The target is ribosome-binding factor A from Gloeobacter violaceus.

Target sequence: MKTHRPARVGELIKREVSDMLLRGQIKDPRVGAGLVSVTDVEVTGDLRQAKIFVSIFGTPEAQKLTMMALAEVTGFVRQEIGHRIRLRYTPEIAFVQDRSLERGARITRLIDEIRAEEEARAAHKEEGN

Starting minibinder sequence: SSKREEIRKRGEELAEEYLDLAKANKQYAKALKDPKYRFQKKVYKKVAKENMEIHKALMKKLQ

Here is the predicted structure of the unmutated complex.
Amino acid sequence: MKTHRPARVGELIKREVSDMLLRGQIKDPRVGAGLVSVTDVEVTGDLRQAKIFVSIFGTPEAQKLTMMALAEVTGFVRQEIGHRIRLRYTPEIAFVQDRSLERGARITRLIDEIRAEEEARAAHKEEGN
Amino acid sequence: SSKREEIRKRGEELAEEYLDLAKANKQYAKALKDPKYRFQKKVYKKVAKENMEIHKALMKKLQ
């Protein structure tokens, strides 16, 4: 059996869990079809643990209820992952709420760019007679 | 200058989002009392700490 790399296992988990969510296969009313999207999956190097990052549509209160439902169904989801993906060991999973991770990296880069421009302008102001 | 102000405002909003995430993840960890959720509870505690560290780093960059 070929050894999967953590990134490849993450891609497979993302695909299968996204399918479960899209098809409404998680039978908990707090987890409605189309209300939860998988944004990323991080798998540890030993392939024993995975964080499934999710974006949740709804009010903050609804988001908390959905997160608690996802936490309670991790056993079912882990079992489905094991059935759908041939792995020597199915990782333990945790759903982690992701509201801003991609935007955070972008905004951090833009702030760094502004500071670099400010430093360049300060350097030009050193011109004087 | 209007673009710089917009970026700063977006950065402040992002910093606040990470603070709210930290608080939410602390709540998730407290709500998971059954020992069978020990792994998820540990994850939420760790993520809450990471969210707070990002919040603080963003606030420092926006000074």
């Amino acid at each position: 059996m070929k050894t999967h790399r953590p990134a490849r296992v993450g891609e497979l988990i993302k695909r299968e869990v996204s399918d479960m969510l899209l098809r409404g296969q998680i039978k908990d009313p707090r987890v409605g079809a189309g209300l939860v999207s998988v944004t990323d999956v991080e798998v540890t190097g030993d392939l024993r643990q995975a964080k499934i990052f999710v974006s949740i549509f709804g009010t903050p209160e609804a988001q908390k209820l959905t997160m608690m439902a996802l936490a309670e169904v991790t056993g079912f989801v882990r079992q489905e992952i094991g059935h759908r993906i041939r792995l020597r060991y199915t990782p333990e999973i945790a759903f982690v709420q992701d509201r801003s991770l991609e935007r955070g990296a972008r905004i951090t880069r833009l702030i760094d760019e502004i500071r670099a421009e400010e430093e360049a302008r300060a350097a030009h102001k050193e011109e004087g007679n | 200058s209007s673009k710089r102000e917009e970026i700063r405002k977006r950065g402040e909003e992002l910093a606040e989002e990470y603070l709210d995430l930290a608080k939410a993840n602390k709540q998730y960890a407290k709500a998971l009392k059954d020992p069978k959720y020990r792994f998820q509870k540990k994850v939420y505690k760790k993520v809450a700490k990471e969210n707070m560290e990002i919040h603080k780093a963003l606030m420092k960059k926006l000074q």

All structures and binding outcomes described here were predicted by computer rather than measured.

## Variant 1: Y44F

The edit Y44F, in the binder's second helix, improved the modelled interface. The tyrosine had rested against target M67 and F95 and formed a hydrogen bond to the F95 backbone. Phenylalanine, lacking the hydroxyl, lay against target M67 and A71. Meanwhile, binder Q40 gave up its hydrogen bond to target T74, took over the bond to the F95 backbone and gained contact with A71. The benefit may have come from this division of labour, with a nonpolar ring on the hydrophobic patch and an amide satisfying the backbone. Y44F was carried forward.

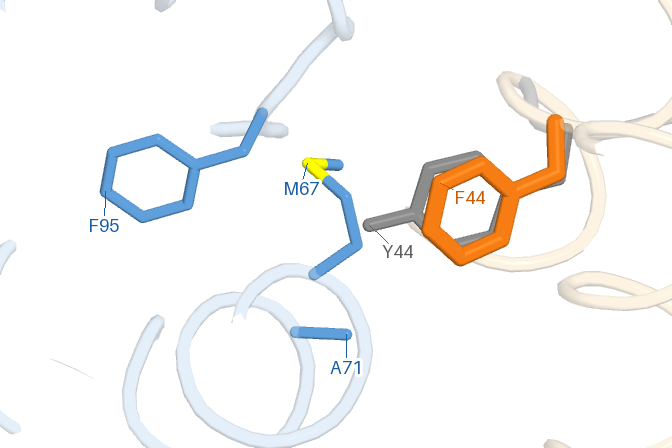
Y44F, with the old side chain in gray, the new one in orange, and target M67, A71 and F95 in blue. Here and below, any dashes link polar atoms that lie close in one sampled model; the text counts only contacts that most of the models share.

## Variant 2: R8F

With R8F in the binder's first helix, predicted binding was about the same as for the best design so far. A salt bridge to target E118 gave way to packing against target I111, I114 and R115. The new nonpolar contact plausibly just offset the lost charge pair, and the edit was not kept.

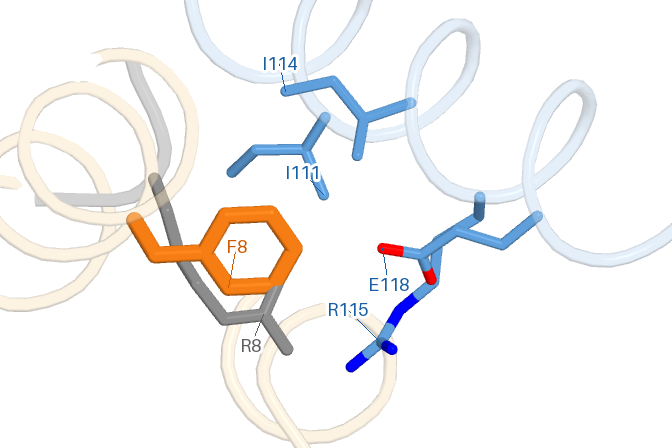
R8F with target I111, I114, R115 and E118.

## Variant 3: Q40L

The Q40L variant was predicted to bind far more weakly. In the binder's second helix, glutamine had fitted against target A71, A94 and F95 while hydrogen bonding to the F95 backbone. With leucine, the binder could not be placed reliably. Leucine is similar in size but has no amide, so it probably left that backbone group without a partner. Glutamine stayed.

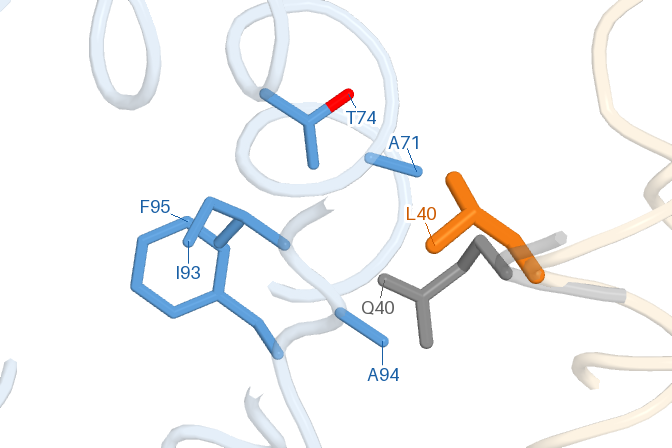
Q40L with target A71, T74, I93, A94 and F95.

## Variant 4: Q40M

At the same position, Q40M had a strongly negative predicted effect and was dropped. Again, no dependable model of the complex emerged. Methionine is unbranched and flexible like glutamine, so leucine's branching was unlikely to be the whole problem. Both replacements removed the amide, which suggests that the hydrogen bond to target F95 mattered more than simply filling the space.

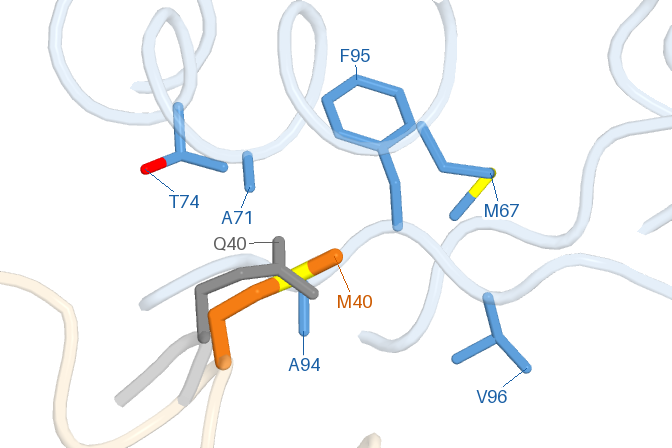
Q40M with target M67, A71, T74, A94, F95 and V96.

## Variant 5: R4K

R4K, near the start of the binder's first helix, left predicted binding essentially unchanged. Arginine had formed a salt bridge with target E117 while sitting near the positive target R121. Lysine lost the bridge and remained near R121, so that charge pair seems to have contributed little. The edit was set aside.

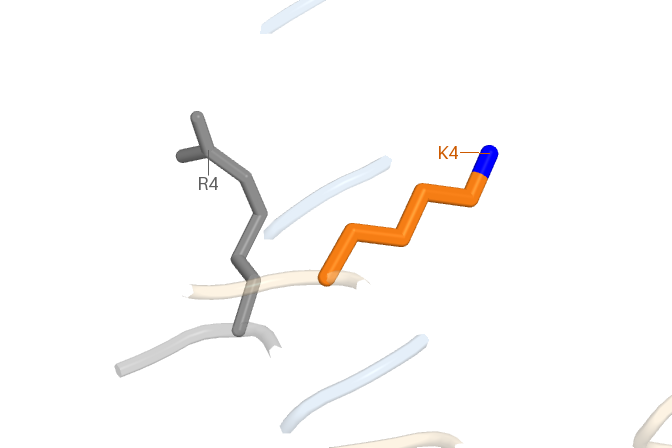
R4K, with the old binder laid onto the new pose and no target residue near enough to draw.

## Variant 6: V43Y

The modelled interface deteriorated sharply with V43Y in the binder's second helix. Valine had sat against A94 on a target strand. With tyrosine, the binder adopted a different pose, in which the new side chain met target I56 and F57 and hydrogen bonded to the I56 backbone. The ring was probably too large for the original site, and new contacts need not repay the loss of a whole arrangement. Valine was retained.

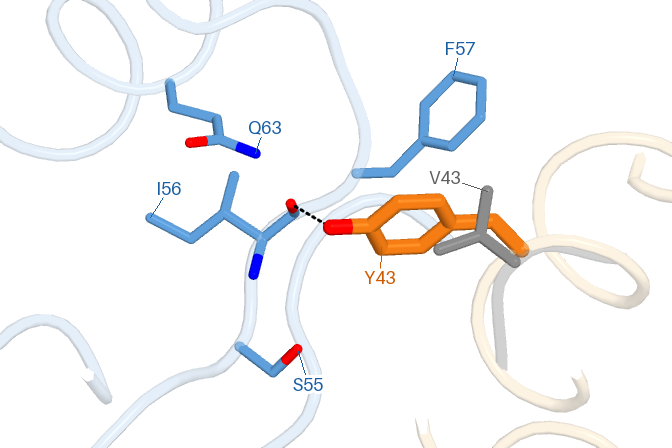
V43Y, with the old binder laid onto the new pose, beside target S55, I56, F57 and Q63.

## Variant 7: E17L

Predicted binding was weaker after E17L, in the binder's first helix, and the edit was discarded. Glutamate had only grazed target R99 and S100, and leucine found no lasting partner. Such slight contacts do not explain the result well. In the starting design, however, binder E17 had paired with target R103, so its negative charge may have been useful in this region.

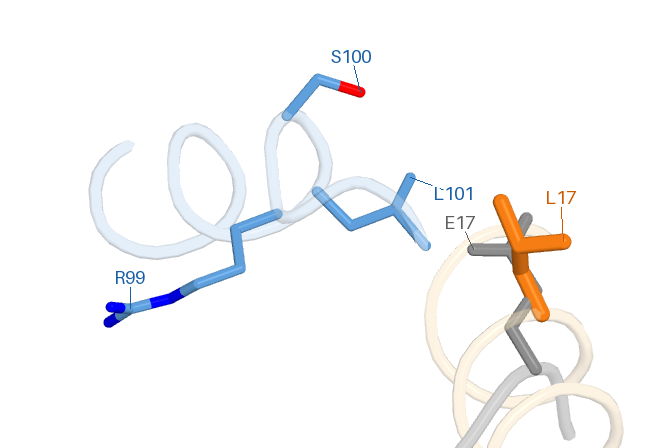
E17L with target R99, S100 and L101.

## Variant 8: F39A

The F39A variant was expected to be a much weaker binder. Early in the binder's second helix, the phenylalanine had covered target strand residues Q49, E92, I93 and A94. Cutting it back to a methyl group left no trustworthy bound arrangement. The ring likely served as an anchor, burying a surface that alanine could not reach, and it was kept.

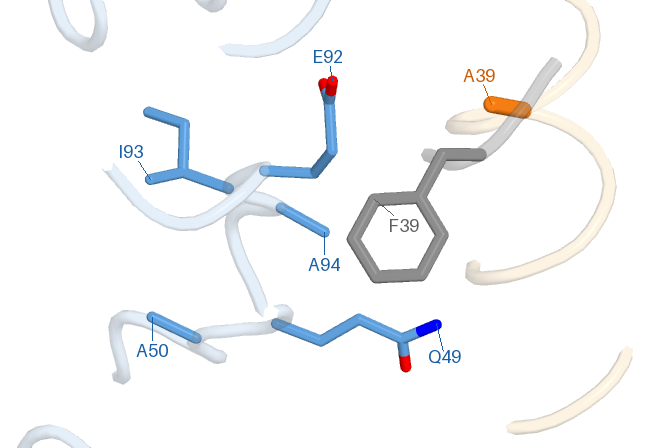
F39A with target Q49, A50, E92, I93 and A94.

## Variant 9: F44I

F44I made predicted binding far weaker and was not adopted. The phenylalanine had lain against M67 and A71 on a target helix, whereas the isoleucine variant could not be positioned with confidence. Both tyrosine and phenylalanine had supported a defined complex. Hydrophobicity alone therefore seemed insufficient here, and the shorter, branched isoleucine probably lacked the reach and flat face of a ring.

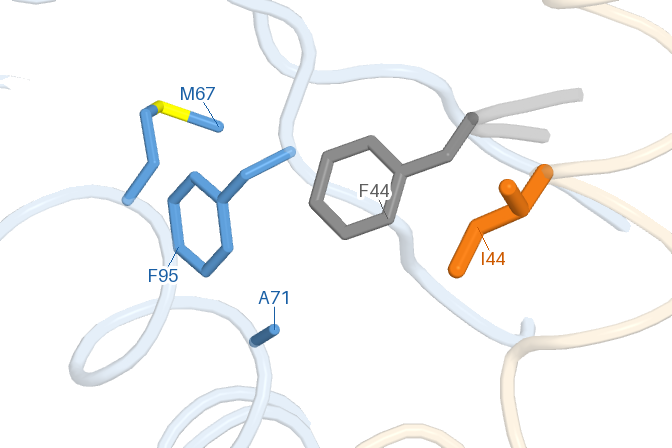
F44I, with the variant laid onto the earlier design's pose, beside target M67, A71 and F95.

## Variant 10: Y28E

The predicted effect of Y28E, late in the binder's first helix, was negative. Tyrosine had contacted target K64, M67 and M68 and hydrogen bonded to Q97, while glutamate kept only M68. The binder shifted, gaining a salt bridge from its R10 to target E113 but losing several second-helix contacts, including a bridge from its K61 to target D112. A small charged group was presumably a poor cover for the target's methionines, and tyrosine stayed.

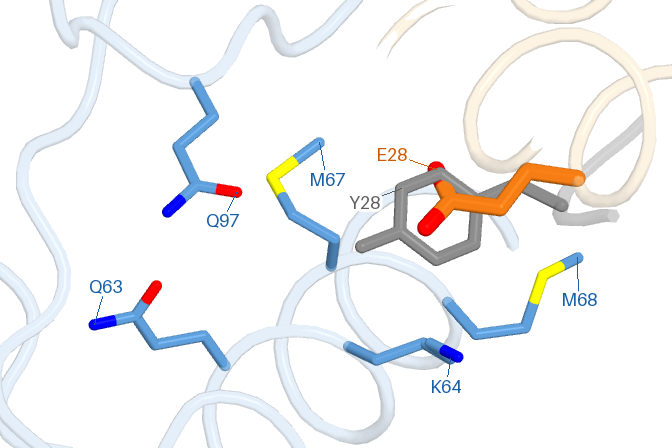
Y28E with target Q63, K64, M67, M68 and Q97.

## Variant 11: L58Y

L58Y, toward the end of the binder's second helix, was neutral for predicted binding. Both side chains leaned on target I107 and I111, and tyrosine added a hydrogen bond to the backbone of target G104. That bond may merely have repaid the cost of taking the hydroxyl out of water. The best design so far still carried only Y44F.

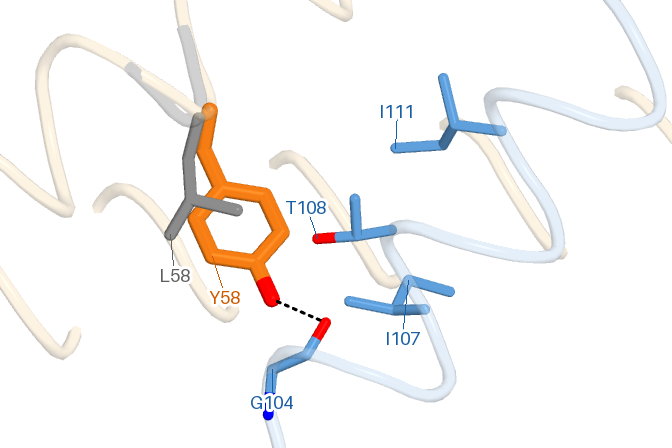
L58Y with target G104, I107, T108 and I111.

## Variant 12: K46E

With K46E in its second helix, the binder was predicted to bind more tightly. Lysine had placed a positive charge near K51 on a target strand, and glutamate formed a salt bridge with that same residue. No other contacts changed, so turning repulsion into attraction was the likely cause. The best design so far became Y44F+K46E.

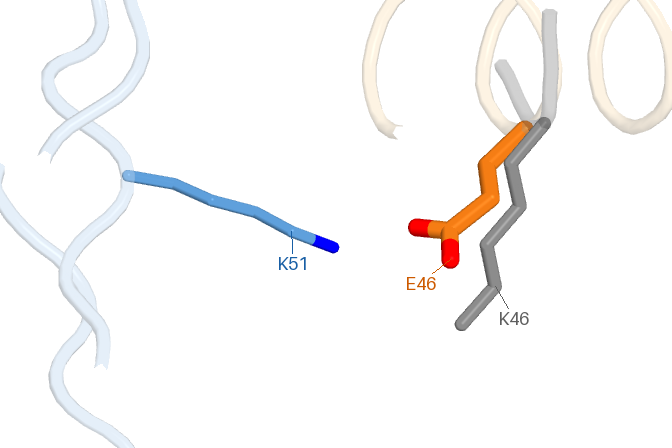
K46E with target K51.

## Variant 13: L21D

Predicted binding became much stronger with L21D in the binder's first helix. Leucine had rested against R99 in a target loop, whereas aspartate formed salt bridges with both R99 and R103 of the target. A carboxylate plausibly suited these two arginines far better than a hydrocarbon did.

The pose also shifted. Binder I7 moved from target I114 to E113, binder R10 paired with E113 while approaching the positive target R109, and binder L62 left target I111. These adjustments may also have influenced the outcome. The edit was kept, giving Y44F+K46E+L21D.

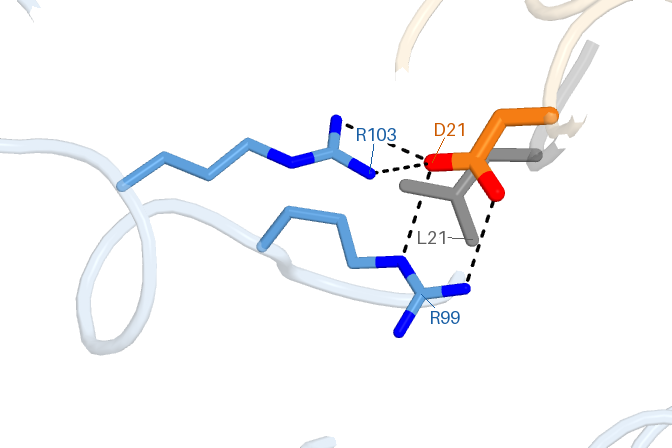
L21D with target R99 and R103.

## Variant 14: R4V

R4V made no appreciable difference to predicted binding and was not retained. Arginine had lain against target E117, close to the like charge of target R121. Valine removed that repulsion but scarcely reached E117. Together with R4K, this suggested that little depended on this end of the binder's first helix.

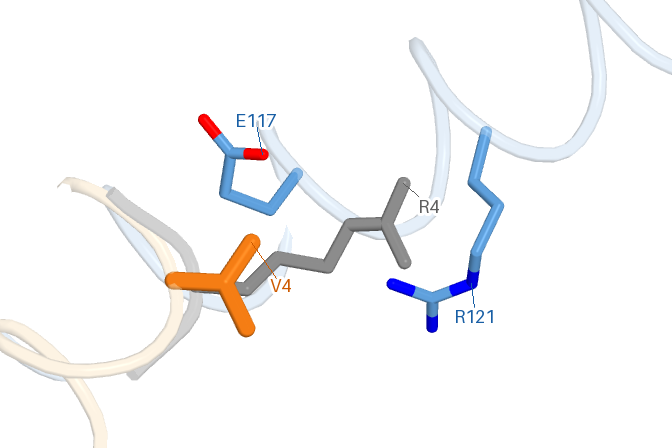
R4V with target E117 and R121.

## Variant 15: I7W

The I7W variant was expected to bind about as well as the best design so far. In the binder's first helix, isoleucine had touched target E113, while tryptophan spread across target L110, E113, I114 and E117. Elsewhere, binder K61 lost contact with target I111. The contacts do not clearly explain why the broader footprint brought no gain. Isoleucine remained.

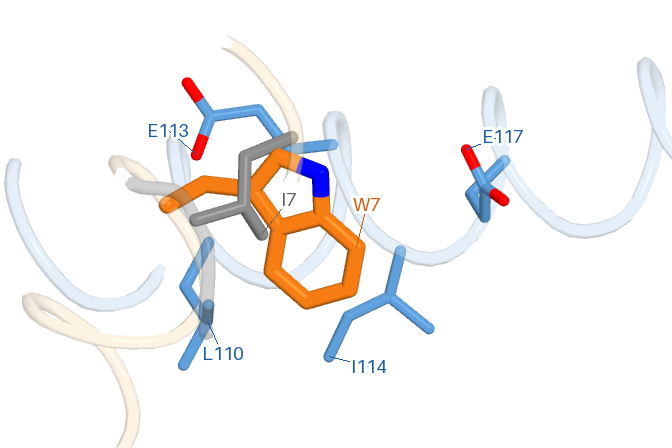
I7W with target L110, E113, I114 and E117.

## Variant 16: E17Q

The modelled interface deteriorated with E17Q. In the pose adopted after L21D, binder E17 had formed salt bridges with target R103 and R106, and glutamine held no steady contact. Because glutamine preserves the approximate shape but removes the charge, this result pointed to electrostatics, consistent with E17L. Glutamate was kept.

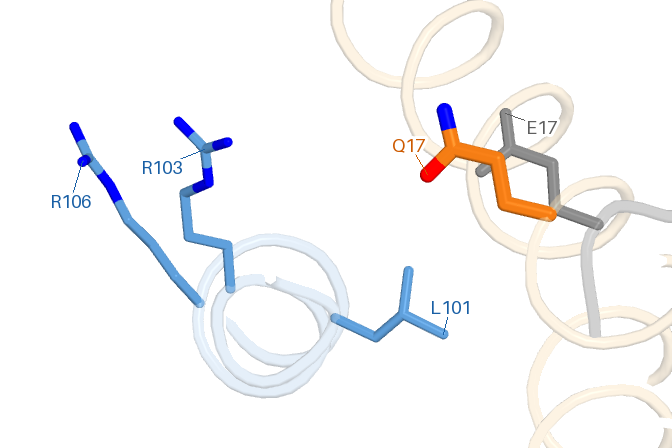
E17Q with target L101, R103 and R106.

## Variant 17: Y18F

Predicted binding held level with Y18F in the binder's first helix. Either ring lay against target R103 and I107, and the variant added a backbone hydrogen bond between binder E17 and target R103. The hydroxyl appeared dispensable here, although removing it brought none of the benefit seen at binder position 44. The edit was not carried forward.

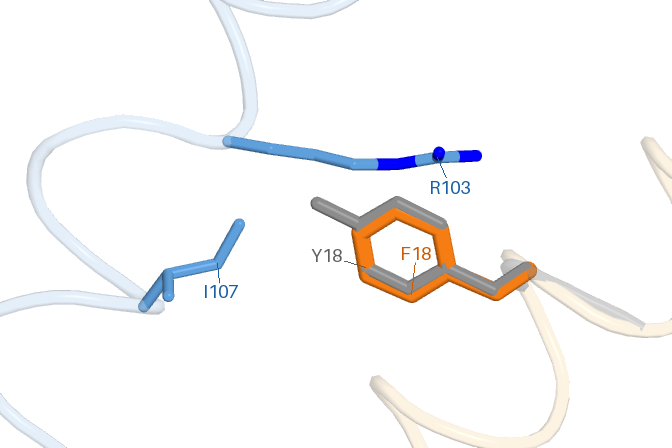
Y18F with target R103 and I107.

## Variant 18: K61A

K61A, near the end of the binder's second helix, had a neutral predicted effect and was left out. Lysine had leaned on target I111, whereas alanine only brushed target I114 and E118. In contrast to F39A, shortening this side chain carried no evident cost, suggesting that its contact was peripheral.

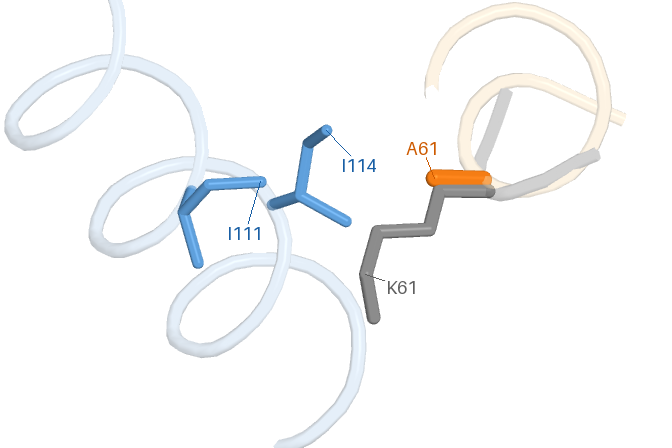
K61A with target I111 and I114.

## What the predictions favor

The best design overall was Y44F+K46E+L21D, which had a confidently modelled interface and was predicted to bind far more tightly than the start.

Final sequence: SSKREEIRKRGEELAEEYLDDAKANKQYAKALKDPKYRFQKKVFKEVAKENMEIHKALMKKLQ

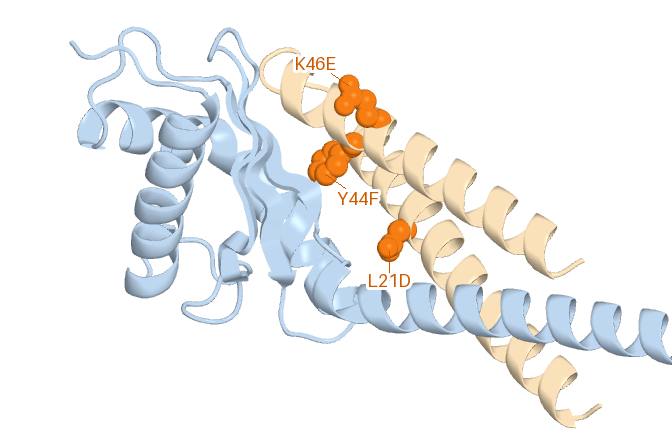
The final complex, with the target in pale blue, the binder in pale orange, and the side chains changed by Y44F+K46E+L21D as orange spheres.

Against this target, the predictions favored an aromatic core: binder F39 on the target strands around I93 and A94, binder F44 on target M67 and A71, and binder Y28 over target K64, M67 and M68. Within that core, they preferred glutamine at binder position 40, able to hydrogen bond to the target F95 backbone, and a compact valine at 43. Around it, they favored acidic binder residues facing the target's basic ones, with D21 at R99 and R103, E17 at R103 and R106, and E46 at K51.

The predictions argued against replacing the core rings with smaller side chains, putting a nonpolar residue at binder position 40 or a bulky one at 43, neutralizing position 17, or facing target K51 with a positive charge. Binder positions 4, 7, 8, 18, 58 and 61 tolerated the edits tried but gained nothing from them, even when contacts were added.